# Fitting a minibinder around a phenylalanine

A phenylalanine sits in a loop of 5-oxoprolinase subunit B from Pseudomonadota, our target. The starting design, a 65-residue minibinder, meets it with side chains from its second and third strands, while its second helix lies against neighboring loops.

Target: MTSATPSSGGAAAPRIVAAGDSTLLVEFADHIDAETNARVLALAHVLRQRQRKTAGLSSVVPAYRSLAVGFDPLAIEHDAVRDLIARSLDASALAPAPVPRRWEVPVCYGGEHGEDLLAIARQHQLDPAQLIARHTAPVYRVYMVGFLPGFAYLGGLDPVLHTPRRAMPRAHTPAGSINIGGQQTAIASVPGPSGWHLIGRTPWRSFDLRHANPFLFEAGDEIVFRPIDEATFERLAAWQDDPAHRPQPGPGVDP

Starting design: SRELIRRLREEGLDFNLKVEDGQRYAQVYVENDEEKRKAAKIAYELLLMNPKNPPYVKIERRDDQ

Here is the predicted structure of the unmutated complex.
Amino acid sequence: MTSATPSSGGAAAPRIVAAGDSTLLVEFADHIDAETNARVLALAHVLRQRQRKTAGLSSVVPAYRSLAVGFDPLAIEHDAVRDLIARSLDASALAPAPVPRRWEVPVCYGGEHGEDLLAIARQHQLDPAQLIARHTAPVYRVYMVGFLPGFAYLGGLDPVLHTPRRAMPRAHTPAGSINIGGQQTAIASVPGPSGWHLIGRTPWRSFDLRHANPFLFEAGDEIVFRPIDEATFERLAAWQDDPAHRPQPGPGVDP
Amino acid sequence: SRELIRRLREEGLDFNLKVEDGQRYAQVYVENDEEKRKAAKIAYELLLMNPKNPPYVKIERRDDQ
Repeated sequence: MTSATPSSGGAAAPRIVAAGDSTLLVEFADHIDAETNARVLALAHVLRQRQRKTAGLSSVVPAYRSLAVGFDPLAIEHDAVRDLIARSLDASALAPAPVPRRWEVPVCYGGEHGEDLLAIARQHQLDPAQLIARHTAPVYRVYMVGFLPGFAYLGGLDPVLHTPRRAMPRAHTPAGSINIGGQQTAIASVPGPSGWHLIGRTPWRSFDLRHANPFLFEAGDEIVFRPIDEATFERLAAWQDDPAHRPQPGPGVDP
Repeated sequence: SRELIRRLREEGLDFNLKVEDGQRYAQVYVENDEEKRKAAKIAYELLLMNPKNPPYVKIERRDDQ
């Protein structure tokens, strides 16, 4: 029974590595998992609180297992940024880690809502049901929201489903489209042209100017997809016609 | 893009023009939800005016402390 354990080793101190003269990378682990990402987000949370009080600290950008800290080397010394990161890491270890919001996003797969689903399934030698099962199995992480307002880029797509973008972009892709492009899947927020493959659609409005914060999703959120039928799609879409009705984090509820 | 810049300046929003991986966009810095909504509204209205050539933005809140 030993125990200098991997769970303590999973808490091993990250490496702080220079990336040019204005960025430090904080690299947590060799593997991607929820605990490592929670450590990244906890550090990011503390550093963002201190950013407004620290002259020269310009950006804090989390990824799955690393954190990029940007600074102005004319305003703050490299070693001072390292020290700030170290103190913030210590503080983040003593505070409860921020718990990511988890969204159970309803998706009507295939048909007119997912025009490319059959072609993608065929390309990967899958039944449509197998494609849907593989797409719904992971817990996804929102990497980023943009470049179109509210468009959520997701990490965690099963490699079996990786599909190069379309050679000829589709001229019009509806709001709420659930897409595959390259190694990523996404929740589209607004209509627009796209080279991504359409496999389904959510009735949720991930961008909605009727709200003070028009973005439903934010970087760091977790996404789980739940298949729904057309009747449920239509009911949920109509439910959102009332601006007081907005999806909430947590397990999905069919009204 | 000229109209995006004009609208952002008219609303007094802080931004930089950037290129990442061949994608041109405006990095907009906002202090609160009101500014976030203004930036998002500008982007969306311009998308509606020219859906085939939408403006690309990243909206980053500076006020997370």

Every structure and outcome here is computed rather than measured, so treat each effect on binding as a plausible guess. Each candidate adds edits to the current lead, the best design so far, and is compared with it. Residues numbered above 65 are the target's, and lower ones are the binder's unless stated otherwise.

## Around helix 2 and the strands

Problem: Gln23 in strand 2 rests on target Phe147, loop residue Glu31 has no lasting contact, and Lys36 in helix 2 lies against Asn213 and Phe215. What do Q23F, E31D and K36E do together?

Solution: They bring a predicted loss. The candidate cannot be placed reliably on the target, and this result alone singles out no edit.

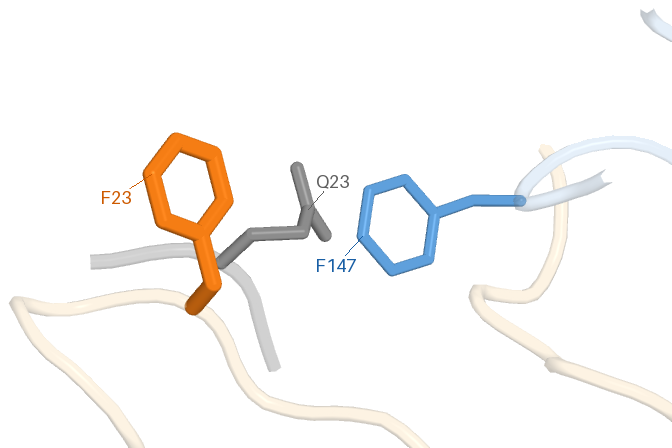
Q23F on the earlier pose near Phe147, with the old side chain gray, the new one orange and target residues blue. Dashes in these pictures mark polar contacts in a single prediction; only those that persist from model to model count as bonds in the text.

Problem: In the binder's loops, Pro55 grazes Phe147 and Leu148, while Asp64 has no regular partner. How do P55V and D64L fare?

Solution: This is a predicted loss, with no dependable pose. Proline restricts the backbone and may help position strand 3, though either edit could be responsible.

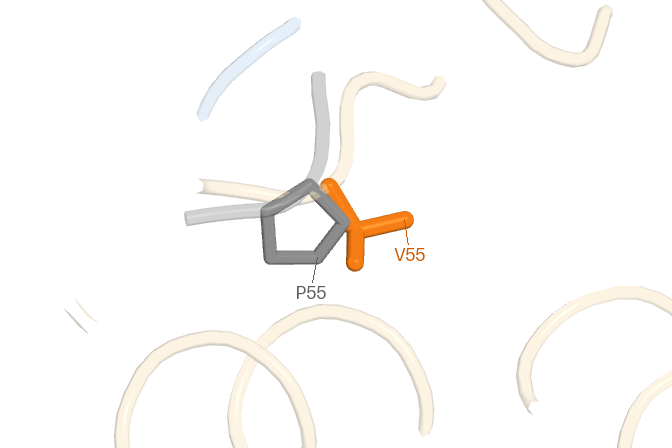
P55V, with no target residue close enough to draw.

Problem: What happens with K36E alone, replacing the lysine beside Asn213 and Phe215?

Solution: That edit is enough for a predicted loss, and the placement becomes uncertain. A shorter, negatively charged side chain probably suits the surroundings of Phe215 less well than lysine's long hydrocarbon stem.

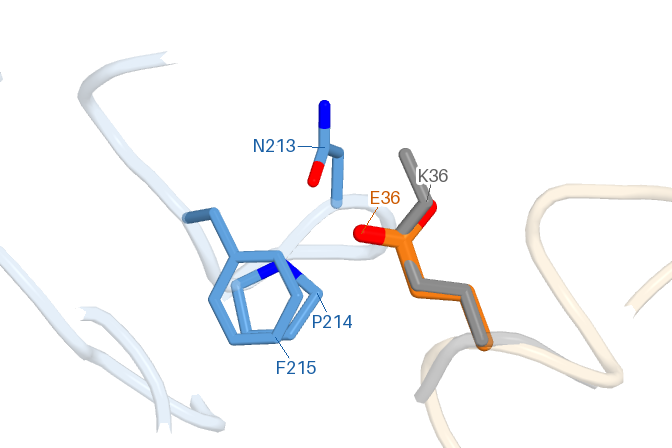
K36E on the earlier pose, beside Asn213, Pro214 and Phe215.

Problem: Tyr44 in helix 2 covers Val190 and Phe207, and the terminal Gln65 brushes target Arg52. What follows from Y44T and Q65R?

Solution: A predicted loss follows, without a trustworthy pose. Threonine may be too small to cover this hydrophobic patch, but the tail edit could contribute.

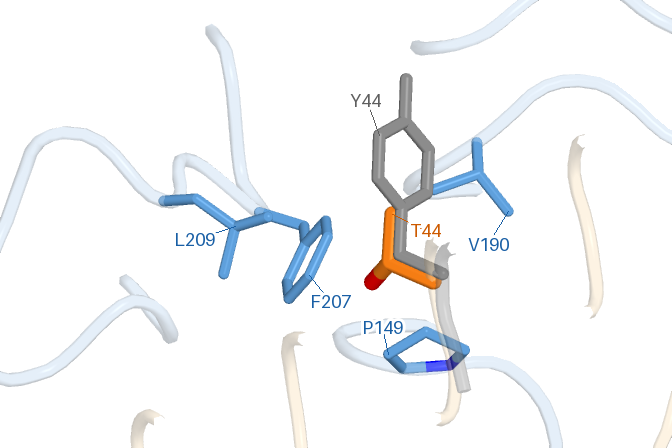
Y44T on the earlier pose, with Pro149, Val190, Phe207 and Leu209.

## The loop before strand 3

Problem: Binder Lys52 sits in a loop and makes no consistent contact with the target. What does K52W change?

Solution: The predicted gain is large, and this candidate becomes the current lead. Trp52 lies against Pro169, Ala171 and Pro193, and neighboring Pro51 now reaches Pro193 too. Aromatic rings stack well on prolines, so the broad indole probably extends the interface over this nonpolar patch.

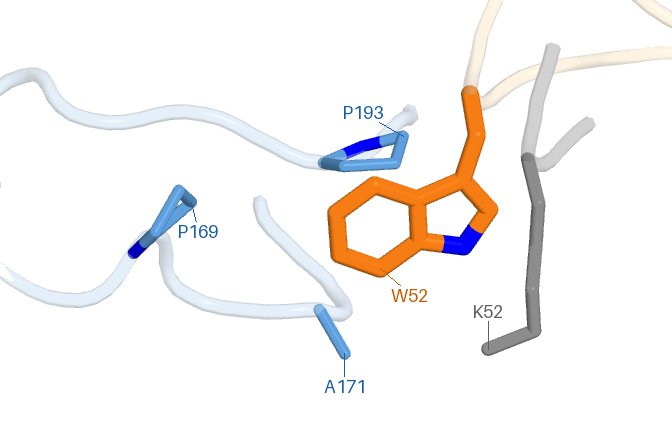
K52W with Pro169, Ala171 and Pro193.

Problem: Lys41 in helix 2 leans on Leu209, loop residue Pro54 meets Leu148, and Gln65 now skims target Gln49. Where do K41R, P54A and Q65K take the design?

Solution: They lead to a large predicted loss. Arg41 still meets Leu209, but Ala54 hardly reaches Leu148, and Lys65 finds no stable partner. Losing proline's packing and rigidity is a plausible cause, though it is not tested separately.

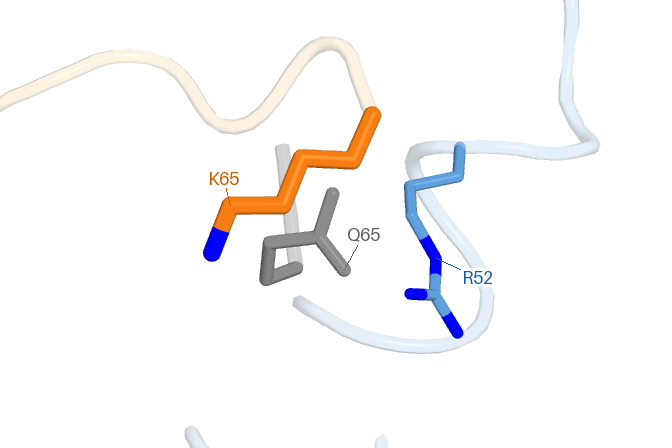
Q65K near target Arg52, with the old binder overlaid on the new pose.

## The sheet and the helix beside it

Problem: Tyr25 in strand 2 sits against Phe147. What is the effect of Y25K?

Solution: The result is a large predicted loss. Lys25 holds no steady contact, and elsewhere Gln23 leaves Phe147, Asp33 leaves Asn213 and Tyr56 leaves Leu148. The pairing of aromatic rings appears to seat the wider interface.

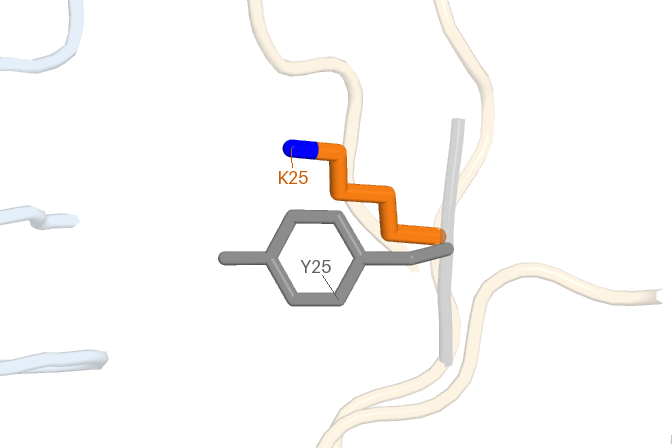
Y25K, with the old binder on the new pose and no target residue near enough to show.

Problem: Asp33 in helix 2 touches Ala212 and Asn213, while binder Lys58 in strand 3 touches Met144 and Phe147. How do D33N and K58I compare?

Solution: The pair earns a predicted gain and is carried forward. Asn33 keeps the same partners, Ile58 retains only Phe147, and Arg37 lets go of Ala212. The contacts do not explain the gain, although trading charges for neutral groups may make burial less costly.

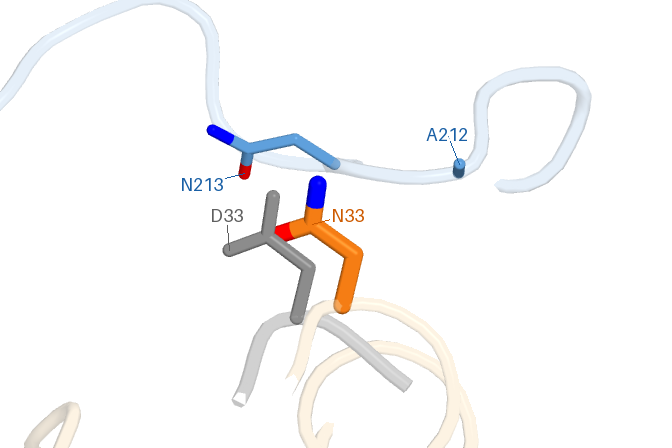
D33N beside Ala212 and Asn213.

Problem: Asn16 in strand 1 has no persistent target contact. Does N16E matter?

Solution: The prediction is essentially unchanged, so the current lead stays. Glu16 only grazes target Ser58, probably too lightly to count.

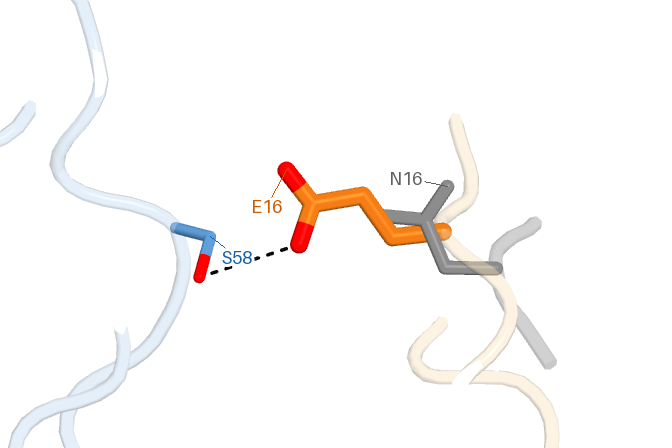
N16E near target Ser58.

Problem: Lys36 now hydrogen-bonds to Asn213 and rests on Pro214. Further along helix 2, Leu47 meets Val190, and Tyr56 in strand 3 spans Phe147 and Leu148. What comes of K36L, L47V and Y56K?

Solution: It is a predicted draw, and the candidate is set aside. Leu36 contacts Asn213, Pro214 and Phe215, Val47 brushes Leu148, Pro149 and Val190, and Lys56 keeps Phe147. Ala43 picks up Pro149 as Asn33 loses Asn213. Position 36 apparently can do without a positive charge, though opposing effects may cancel here.

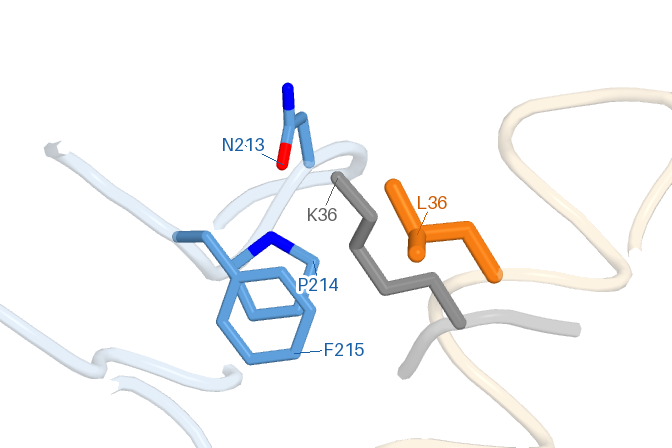
K36L with Asn213, Pro214 and Phe215.

Problem: Asn33 touches Ala212 and Asn213, Trp52 covers Ala171 and Pro193, and Val57 in strand 3 shares a backbone hydrogen bond with Phe147. What about N33D, W52K and V57I?

Solution: A large predicted loss results. Ile57 preserves the backbone bond and Asp33 keeps only Asn213, while Lys52 and Pro51 both disengage. Given the earlier effect of K52W alone, removing tryptophan is the likeliest cause.

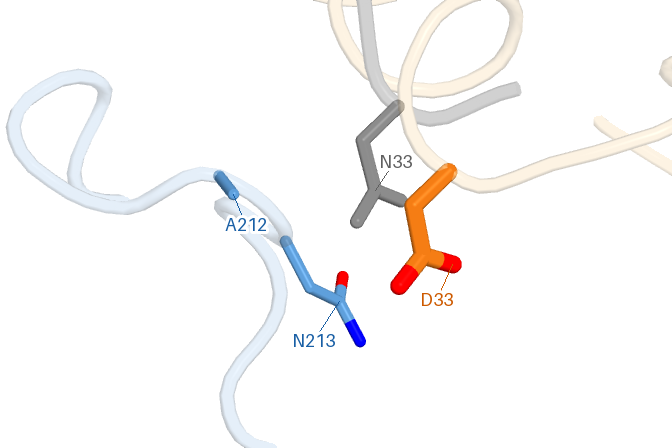
N33D beside Ala212 and Asn213.

Problem: Y25G removes the side chain with which Tyr25 meets Phe147. How does the design respond?

Solution: It suffers a large predicted loss. Gly25 has no lasting contact, Tyr56 leaves Leu148, and Phe147 loses both the Ile58 contact and the backbone bond to Val57. Glycine may loosen the strand, but the similar outcome with lysine points to the missing ring.

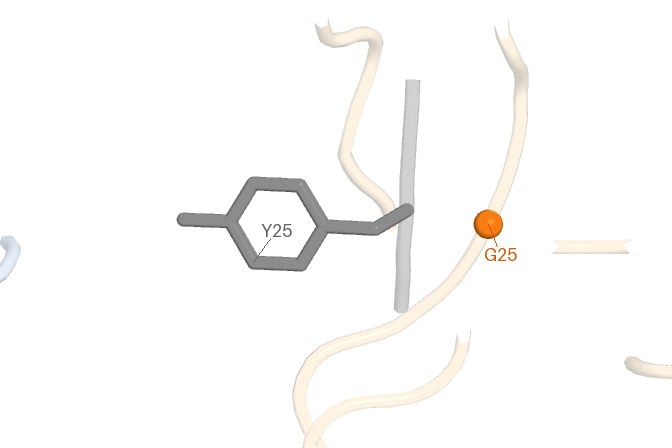
Y25G, with the old binder on the new pose and no target residue within drawing range.

## Across the face, from Pro149 to the target's strand

Problem: Tyr44 lies over Val190 and Phe207, and Ile58 adjoins Phe147. What do Y44V and I58W produce?

Solution: They produce a large predicted loss and no credible placement. As with threonine, a small replacement for Tyr44 may leave the patch uncovered, but tryptophan could also crowd Phe147.

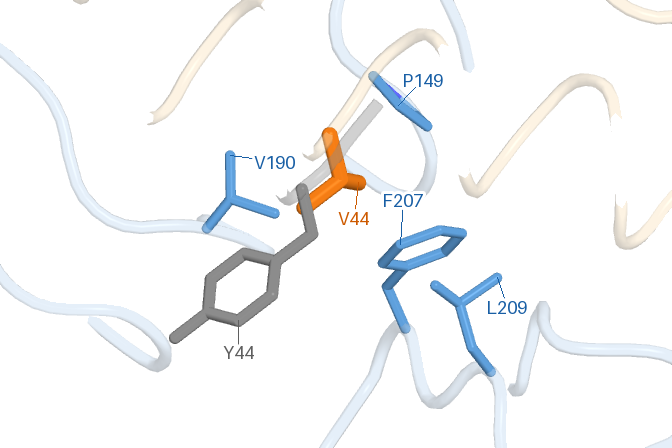
Y44V with Pro149, Val190, Phe207 and Leu209.

Problem: Ala43 in helix 2 has no steady contact in the current lead. Glu60 in strand 3 forms a salt bridge with target Arg48, and Asp63 in the tail forms another with target Arg52. How do A43K, E60G and D63E play out?

Solution: The predicted loss is large, and the pose is unresolved. Lysine may not fit where alanine does, and glycine cannot make the Arg48 salt bridge, but the effects cannot be separated.

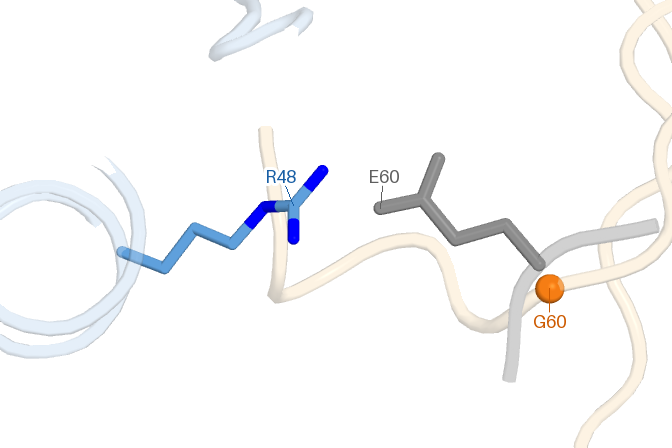
E60G on the earlier pose, near target Arg48.

Problem: Asn16 lacks a regular partner, Leu47 touches Val190, and Tyr56 touches Phe147 and Leu148. What happens when N16E, L47V and Y56K are combined?

Solution: Together they give a predicted gain and make the new current lead. Glu16 skims target Ser58, Val47 lightly meets Leu148, Pro149 and Val190, and Lys56 stays on Phe147. Ala43 settles against Pro149, and Arg62 hydrogen-bonds to the backbone of target Ser58. Each edit has appeared in a candidate with no clear change, so the benefit may depend on combining them, or on keeping Lys36.

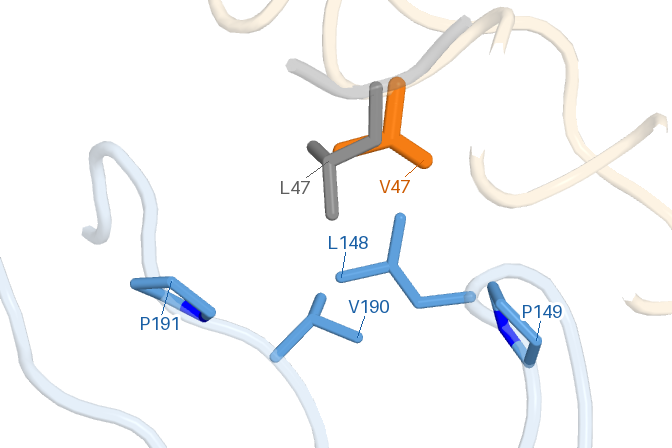
L47V with Leu148, Pro149, Val190 and Pro191.

Problem: Tyr25 meets Phe147, Pro51 meets Pro193, and Glu60 now just brushes target Val60 and Val61. What is the verdict on Y25M, P51A and E60W?

Solution: The candidate shows a large predicted loss, with no reliable pose. That agrees with the other replacements of Tyr25, although the accompanying edits may add to it.

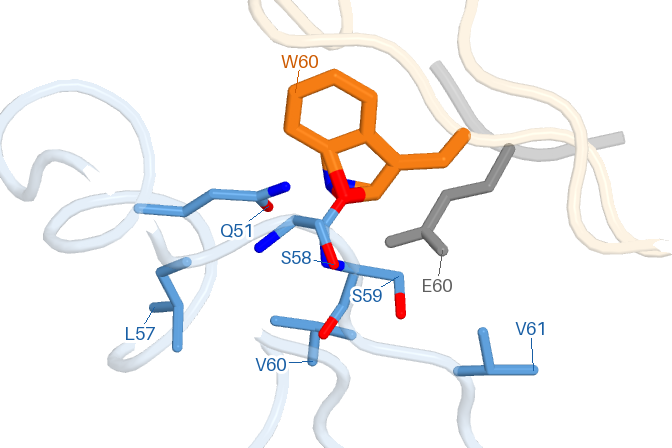
E60W with target Gln51 and target Leu57 through Val61.

Problem: Ala43 now rests against Pro149. What does A43N do?

Solution: On its own it causes a large predicted loss, leaving the placement uncertain. The helix probably passes too close to this nonpolar loop to admit a larger, polar side chain, which would also fit the candidate containing A43K.

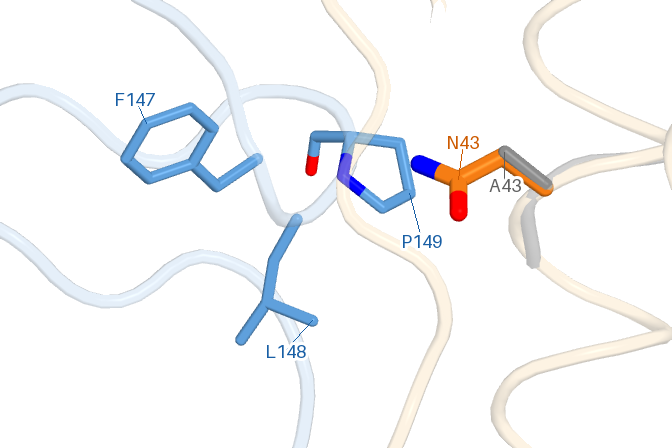
A43N on the earlier pose, with Phe147, Leu148 and Pro149.

## The whole interface

The best design carries N16E, D33N, L47V, K52W, Y56K and K58I. It shows a large predicted gain over the start, and its interface is modelled with confidence.

Final design: SRELIRRLREEGLDFELKVEDGQRYAQVYVENNEEKRKAAKIAYELVLMNPWNPPKVIIERRDDQ

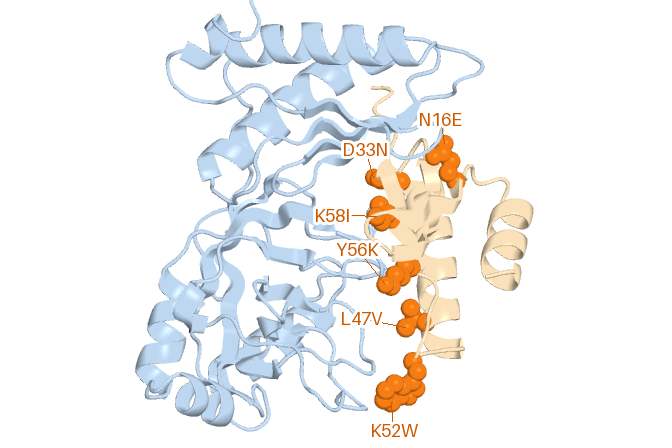
The final complex, with the target pale blue, the binder pale orange and side chains that differ from the start as orange spheres.

The predictions favor a binder that surrounds target Phe147, with an aromatic ring at position 25, a backbone hydrogen bond from position 57, and packing from positions 23, 56 and 58. They also favor tryptophan at binder position 52, against Ala171 and Pro193, the clearest gain from a single edit.

Along helix 2, they favor a small alanine at position 43 facing Pro149, and probably a large aromatic at 44 over Val190 and Phe207. Keeping the loop prolines at 51, 54 and 55 looks prudent, although the evidence for these and for Tyr44 comes only from combined edits. Polar links complete the modelled interface, from Lys36 to Asn213, Arg37 to the Leu209 backbone, Arg62 to the backbone of target Ser58, and Asp63 to target Arg52. The changes to avoid, on these predictions, are removing the ring at 25, placing a negative charge at 36 and putting a larger polar side chain at 43.